# Side-chain edits in a minibinder against a Halomonas DUF2218 protein

A tyrosine on a β-strand distinguished the site studied here, offering both an aromatic face and a hydroxyl group able to hydrogen-bond. It belonged to the target, a DUF2218 domain-containing protein from Halomonas, which was paired with a 90-residue minibinder. All structures and effects on binding described here were computed, and none was measured.

Target sequence: MPISRAELPADDAAALIDQLCQRWSGAKELDRAGDPVRVEFDNGTCYLQAKPDKLMVVVEALDDESHDALERDVDHALDALKGVELDIIWEA

Starting binder sequence: SEEARYEYLRELTRRHPAIYFRAFEEFLEVRRRYGEGYVEAFRRVIERARREGNLPYYEIAAFLLEDDIRRAGRGDLIRRKETRRREAAQ

Predicted starting complex, target first:
């Protein structure tokens, strides 16, 4: 099960999580009360955790194609929320 | 059955998301700290979890190391976000 993590420097990580959950309100399942927050899609799962100085994101999927697609979905979502193209590094 | 193992681990992570997140954070820290010796260092962490009876941690940590070895053999442990331009072109 492929898995990776990214960190995004942010003073507003909790707000970013709220915005991501709103964007992904149509996901298969959404557990906003947990820490980490869990967002389940048909093809994988995204976990979100706010730190004082960063947003931590973990993505897992059942196969490499789904994992790549979900990473790209997260990249796109974060770029859209920030209004710029971010330099995101995924570490597996 | 590799597919059955993946489904089991997915269910395990759903039941124990905090343990999963903690194990992954510890794994990445061990890999960063120990350089080329990280595999052996993390095997000791896994064995400790097994001896202590921390079954969810043990199984999750073992999976993380297995996945890491598979991905390291393909050379894709770190990926920069270069795909945005290709996605926009589709």
């Amino acid at each position: 099960m492929p898995i990776s993590r990214a960190e995004l420097p942010a003073d507003d990580a909790a707000a970013l999580i709220d915005q991501l959950c709103q964007r992904w309100s149509g996901a298969k399942e959404l557990d906003r009360a947990g820490d980490p927050v869990r967002v389940e899609f048909d093809n994988g799962t995204c976990y979100l955790q706010a730190k004082p100085d960063k947003l931590m994101v973990v993505v897992e999927a059942l196969d490499d194609e789904s994992h790549d697609a979900l990473e790209r979905d997260v990249d796109h979502a974060l770029d859209a929320l920030k209004g710029v193209e971010l330099d995101i590094i995924w570490e597996a | 059955s590799e597919e059955a193992r993946y489904e089991y681990l997915r269910e395990l992570t759903r039941r124990h998301p905090a343990i999963y997140f903690r194990a992954f954070e510890e794994f990445l820290e061990v890999r960063r700290r120990y350089g080329e010796g990280y595999v052996e260092a993390f095997r000791r962490v896994i064995e400790r979890a097994r001896r202590e009876g921390n079954l969810p941690y043990y199984e999750i940590a073992a999976f993380l190391l297995e996945d890491d070895i598979r991905r390291a053999g393909r050379g894709d442990l770190i990926r920069r976000k270069e795909t945005r331009r290709r996605e926009a072109a589709q």

Each variant carried one edit to the binder and was compared with the parent sequence, meaning the best-ranked design up to that point.

## 1. Binder position 80

Isoleucine in place of Arg80, on the binder's strand, was predicted to be neutral. The parent sequence had no reliable placement on the target, so there were no earlier contacts to compare. The isoleucine only grazed target Ile89 and Trp90, and it was not kept.

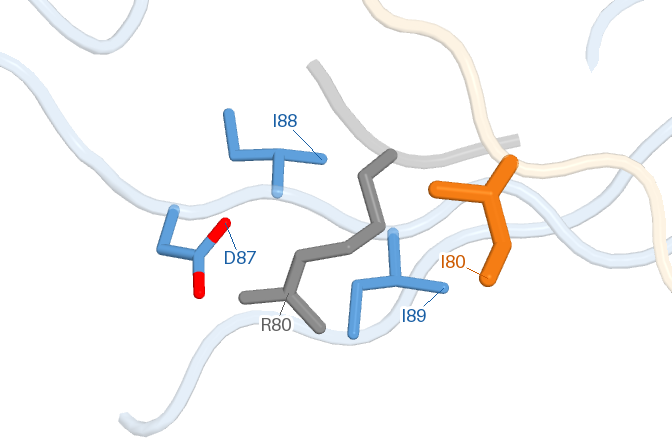
Isoleucine (orange) in place of binder Arg80 (gray), with target Asp87, Ile88 and Ile89 in blue. Here and below, any dashes link polar atoms that lie close in one sampled model; the text follows the consensus of the predictions, so the two can differ.

## 2. Binder position 13

With tyrosine in place of Thr13 in the first helix, the design ranked about the same. The new ring lay against target Met1, but this contact brought no evident advantage over the uncertainly docked parent sequence. Threonine stayed.

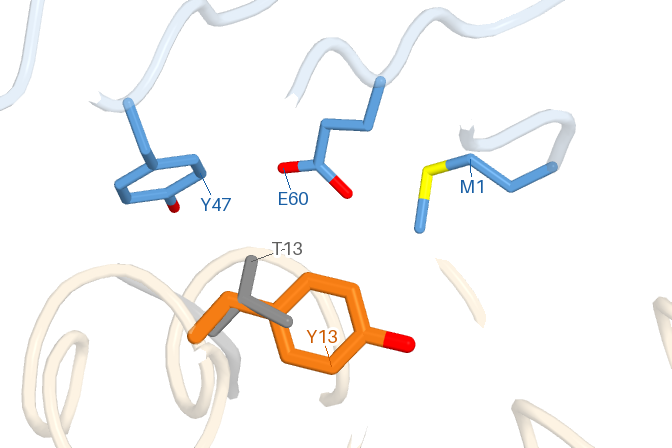
Tyrosine in place of binder Thr13, with target Met1, Tyr47 and Glu60.

## 3. Binder position 79

Methionine in place of Arg79, on the strand, left the ranking essentially unchanged. The flexible, nonpolar side chain found no lasting partner on the target, and the edit was dropped.

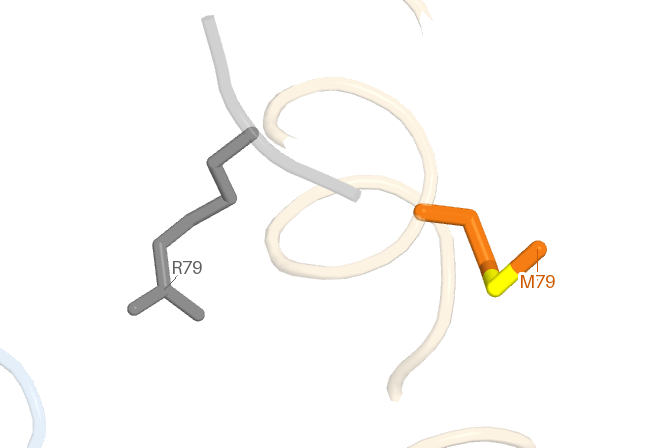
Methionine in place of binder Arg79, with the old binder overlaid on the new pose.

## 4. Binder position 79

Leucine in place of Arg79 was also predicted to be neutral. Like methionine, it made no consistent target contact, suggesting that a hydrophobic residue here offered this design little. The starting binder remained the parent sequence.

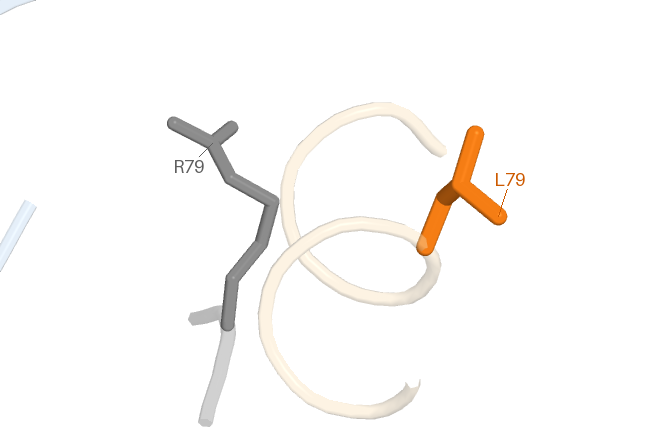
Leucine in place of binder Arg79, with the old binder overlaid on the new pose.

## 5. Binder position 3

Arginine in place of Glu3, early in the first helix, was predicted to stabilize the complex greatly. Where the glutamate design had lacked a dependable pose, the arginine hydrogen-bonded to target Asn43 and rested against target Leu62. These loops also carry the target's Asp42 and Asp63, so exchanging a negative charge for a positive one plausibly suited an acidic neighborhood. This variant became the parent sequence.

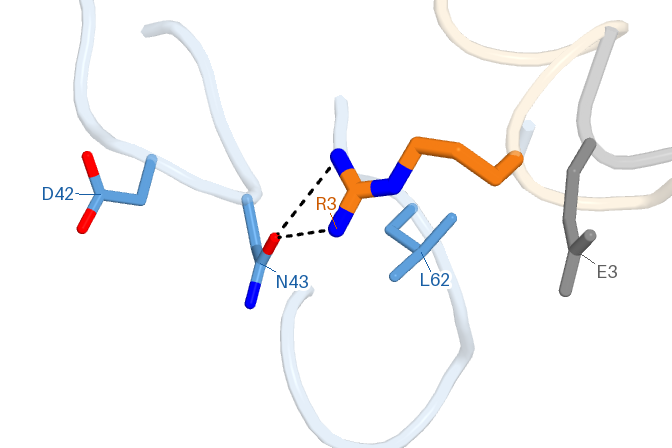
Arginine in place of binder Glu3, with target Asp42, Asn43 and Leu62 and the old binder overlaid on the new pose.

## 6. Binder position 21

Tryptophan in place of Phe21, in the second helix, ranked far worse. Phenylalanine had sat against target Pro36, Tyr47, Gln49 and Val58. Tryptophan kept these partners, reached target Met56 and hydrogen-bonded to Gln49, but binder Thr13 and Arg14 lost their backbone hydrogen bonds to target Tyr47. The larger ring may have displaced the neighboring helix, and it was rejected.

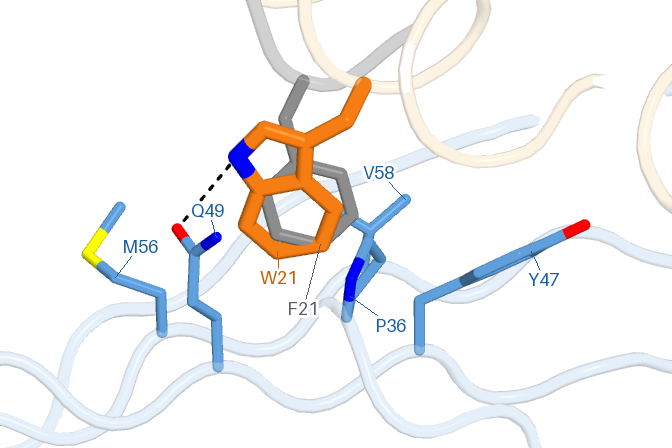
Tryptophan in place of binder Phe21, with target Pro36, Tyr47, Gln49, Met56 and Val58.

## 7. Binder position 64

With isoleucine in place of Leu64 in the fourth helix, the modelled interface improved. Both isomers contacted target Ile3, but binder Arg71 now also leaned on target Pro2. Moving the side-chain branch closer to the backbone may have seated this helix more snugly against the target's N-terminus. The edit joined Arg3 in the parent sequence.

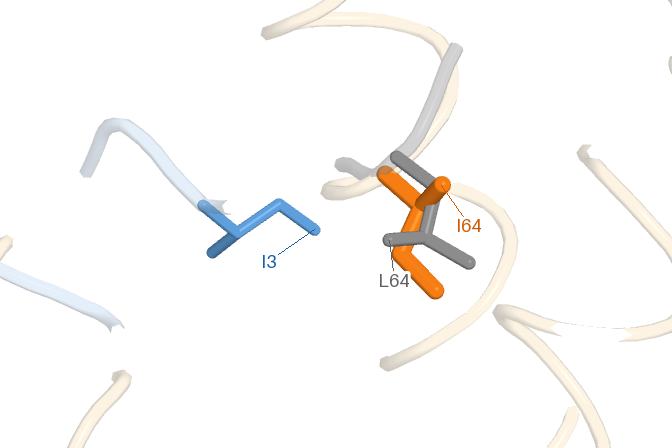
Isoleucine in place of binder Leu64, with target Ile3.

## 8. Binder position 9

Isoleucine in place of Leu9, in the first helix, was predicted to be strongly deleterious. Either residue touched target Met1. However, binder Tyr6 and Arg10 gained contacts with that methionine, while binder Arg3 lost its hydrogen bond to target Asn43 and Tyr6 its packing there. The β-branched side chain seemed to have shifted the helix, and Leu9 was retained.

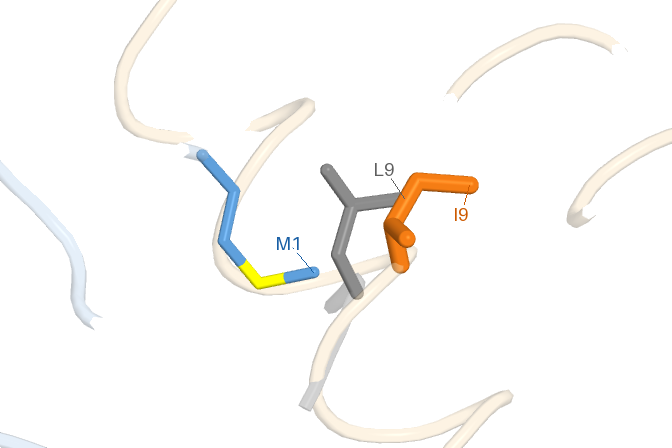
Isoleucine in place of binder Leu9, with target Met1.

## 9. Binder position 70

The variant with leucine in place of Arg70, in the fourth helix, was predicted to bind far worse. Neither side chain engaged the target consistently, so local contacts did not explain the result. Farther away, binder Thr13 lost its packing and backbone hydrogen bond with target Tyr47, hinting at an indirect effect. Arg70 stayed.

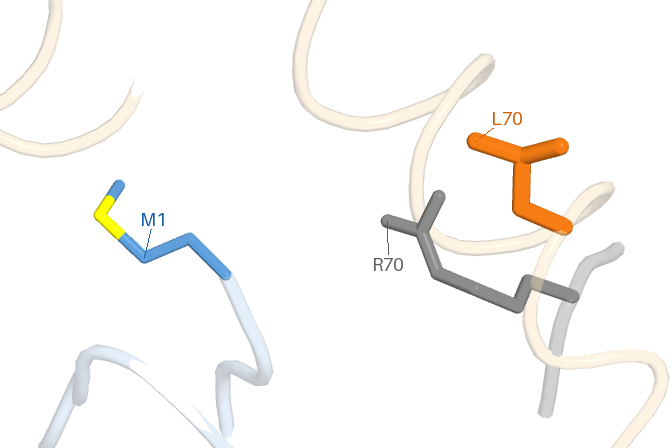
Leucine in place of binder Arg70, with target Met1.

## 10. Binder position 79

Valine in place of Arg79 was predicted to destabilize the complex severely. In the parent sequence, this arginine now formed a salt bridge with target Glu71, and its backbone paired with that of target Trp90. Valine kept neither interaction and was rejected. Methionine and leucine had probably been tolerated earlier because the starting design had no settled interface to lose.

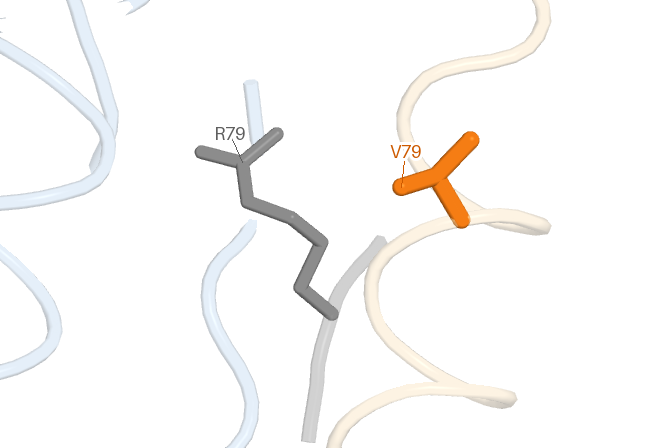
Valine in place of binder Arg79, with the old binder overlaid on the new pose.

## 11. Binder position 84

With asparagine in place of Arg84 in the fifth helix, the modelled interface deteriorated sharply. The arginine had no regular target partner, whereas asparagine touched and hydrogen-bonded to target Arg72. Meanwhile, packing was lost between binder Ile64 and target Ile3, and between binder Arg71 and target Pro2. These losses apparently outweighed the new bond, and the edit was discarded.

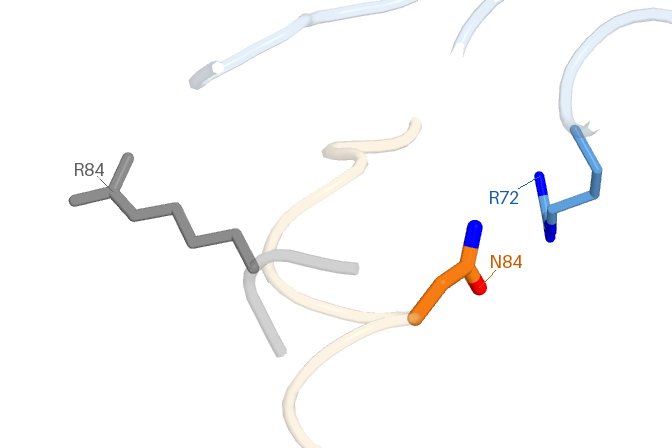
Asparagine in place of binder Arg84, with target Arg72 and the old binder overlaid on the new pose.

## 12. Binder position 77

Isoleucine in place of Leu77, in the loop before the strand, ranked about level with the parent sequence. A main-chain hydrogen bond to target Ala92 gave way to glancing contact with target Trp90 and Ala92. That bond therefore seemed dispensable, but with nothing gained, leucine stayed.

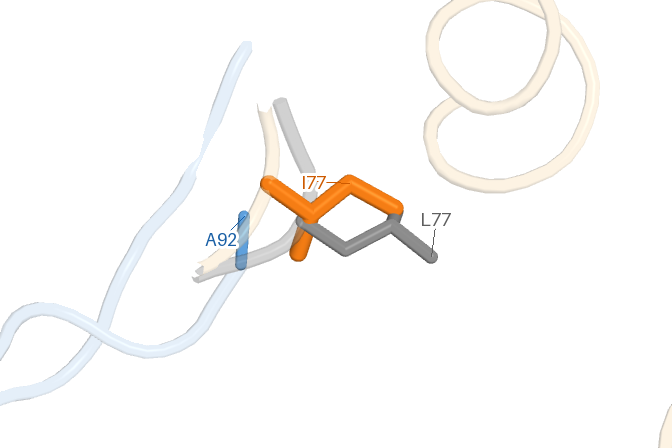
Isoleucine in place of binder Leu77, with target Ala92.

## 13. Binder position 78

Leucine in place of Ile78, on the strand, was predicted to be neutral. Isoleucine had only brushed target Ile89, Trp90 and Glu91, while leucine packed against Ile89 and Glu91. Closer contact here appeared to count for little, and the edit was not carried forward.

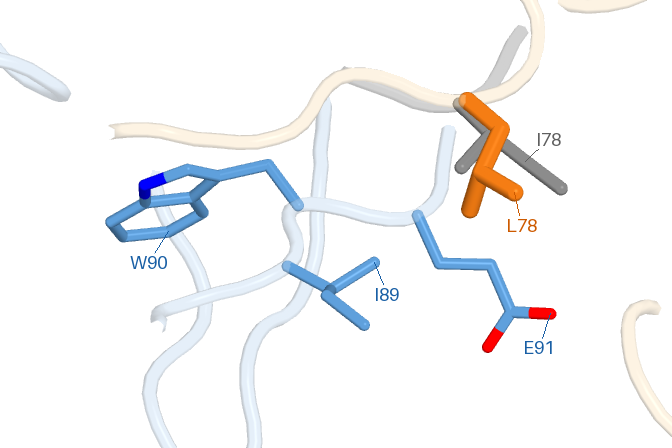
Leucine in place of binder Ile78, with target Ile89, Trp90 and Glu91.

## 14. Binder position 79

Glutamate in place of Arg79 ranked far worse. The salt bridge to target Glu71 and the backbone pairing with target Trp90 disappeared, and binder Thr13 also lost contacts with target Tyr47. A carboxylate was probably unwelcome near the target's acidic Asp68 and Glu71, although the valine result suggested that losing arginine was costly even without repulsion. The parent sequence stood.

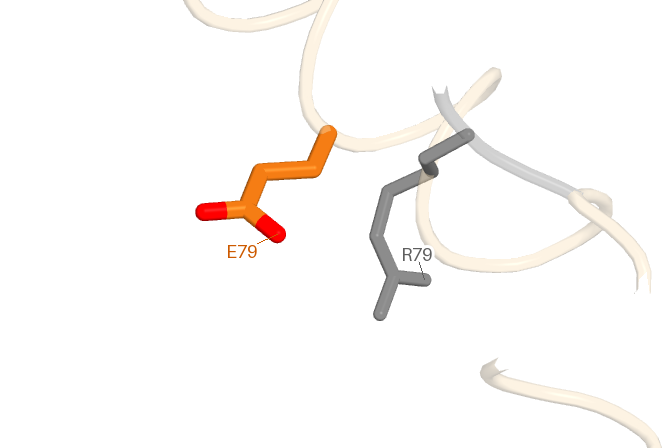
Glutamate in place of binder Arg79, with the old binder overlaid on the new pose.

## 15. Binder position 21

With leucine in place of Phe21, the design was predicted to bind far worse. Leucine touched all of the ring's former partners as well as target Met56, yet binder Arg3 lost its hold on target Asn43 and Leu62. A smaller, nonplanar side chain may have let the binder settle differently, at the expense of the first helix. Phenylalanine was kept.

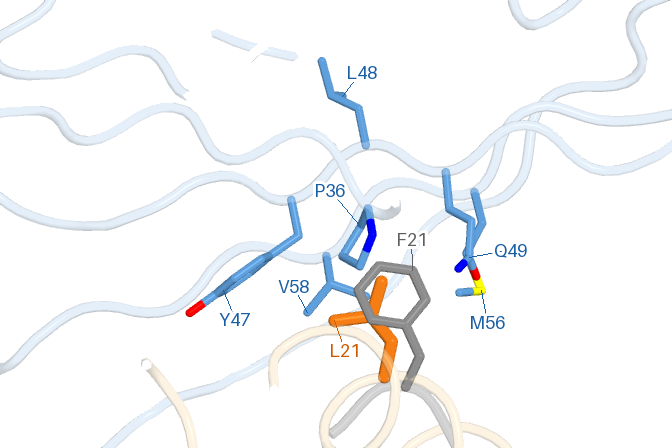
Leucine in place of binder Phe21, with target Pro36, Tyr47, Leu48, Gln49, Met56 and Val58.

## 16. Binder position 68

Proline in place of Asp68, within the fourth helix, was predicted to be highly deleterious. Both residues merely skimmed target Ala92, but in the variant binder Arg3 parted from target Asn43 and Leu62. Proline lacks the amide hydrogen needed for helical hydrogen bonding, so a distorted helix was a likely cause. The edit was dropped.

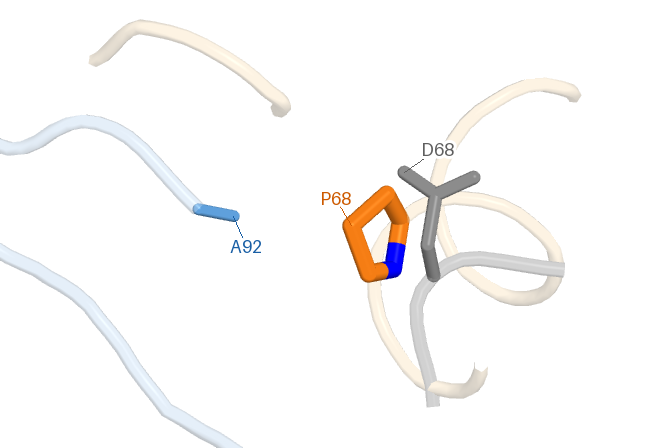
Proline in place of binder Asp68, with target Ala92.

## 17. Binder position 79

Lysine in place of Arg79 was predicted to destabilize the complex greatly. It preserved the positive charge and the backbone pairing with target Trp90, but its salt bridge went to target Asp68 instead of Glu71, and binder Ile64 came away from target Ile3. Charge alone thus seemed insufficient, perhaps because arginine's reach and broad guanidinium group mattered too. Arg79 remained.

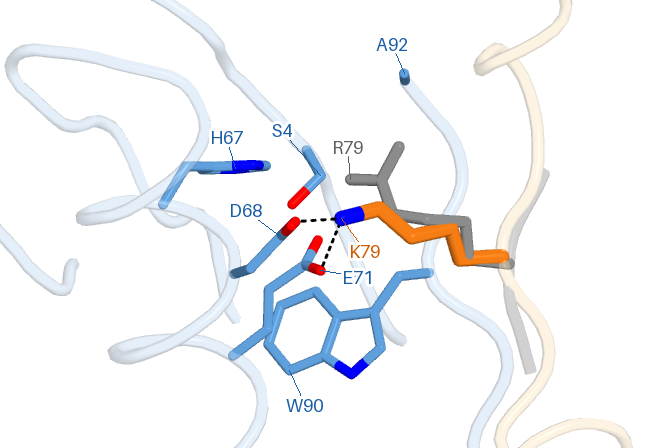
Lysine in place of binder Arg79, with target Ser4, His67, Asp68, Glu71, Trp90 and Ala92.

## 18. Binder position 13

Proline in place of Thr13 ranked far worse. Threonine had packed against target Tyr47 and hydrogen-bonded to both it and target Glu60, with its backbone also bonding to Tyr47. With proline, the binder could no longer be placed reliably. Removing the hydroxyl and straining the first helix could both have contributed, and the edit was rejected.

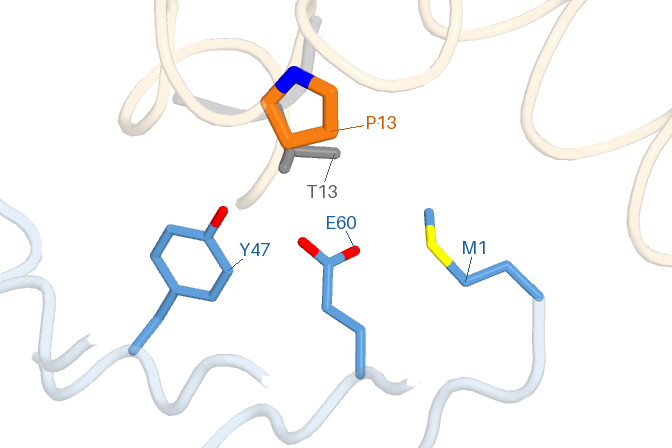
Proline in place of binder Thr13, with target Met1, Tyr47 and Glu60.

## 19. Binder position 21

With isoleucine in place of Phe21, the modelled interface deteriorated. Isoleucine still met target Pro36, Tyr47 and Val58 but traded Gln49 for Met56, and binder Arg3 lost its contacts with target Asn43 and Leu62. Every replacement at this position had disturbed the first helix, suggesting that the phenyl ring's shape helped orient the whole binder. The parent sequence was unchanged.

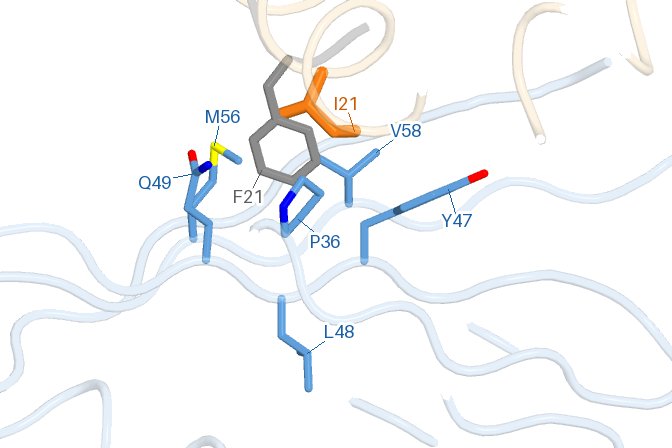
Isoleucine in place of binder Phe21, with target Pro36, Tyr47, Leu48, Gln49, Met56 and Val58.

## The final design and what the target wants

The best design overall was variant 7, carrying arginine in place of Glu3 and isoleucine in place of Leu64. It ranked far better than the start, and its interface was predicted with confidence.

Final binder sequence: SERARYEYLRELTRRHPAIYFRAFEEFLEVRRRYGEGYVEAFRRVIERARREGNLPYYEIAAFILEDDIRRAGRGDLIRRKETRRREAAQ

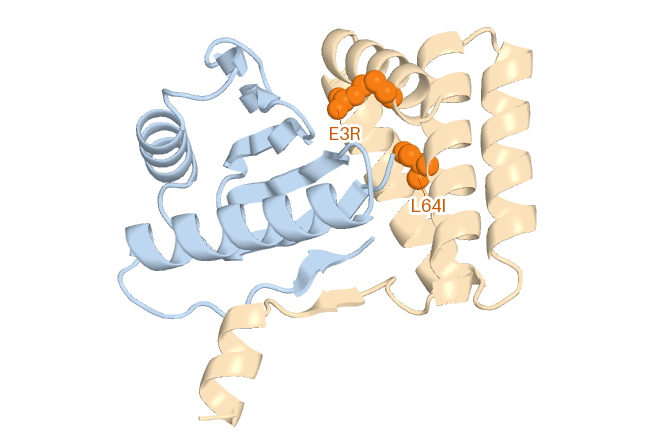
The final complex, with the target in pale blue, the binder in pale orange and the side chains that differ from the start as orange spheres.

The predictions favored a binder fitted closely around target Tyr47. This meant phenylalanine at binder position 21, in preference to larger or aliphatic residues, and a helix-compatible residue at 13, where threonine bonded to target Tyr47 and Glu60. Binder Pro17, Tyr20 and Phe24 extended the packing across the target's strands, while binder Tyr6 and Arg10 engaged the region from target Glu40 to Gly44, although none of these positions was varied.

Around this center, the predictions favored arginine at binder position 3, beside the target's acidic loops, and specifically arginine at 79, where the side chain reached target Glu71 and the backbone paired with target Trp90. Against the target's N-terminus they favored aliphatic residues of particular shape: leucine at binder position 9 on target Met1, and isoleucine at 64 on target Ile3.

The predictions disfavored proline at binder helix positions 13 and 68, as well as leucine at 70 and asparagine at 84, even though the arginines there had no lasting target contact. Above all, they disfavored gaining a local contact at the cost of established ones with target Tyr47, Asn43 or Ile3.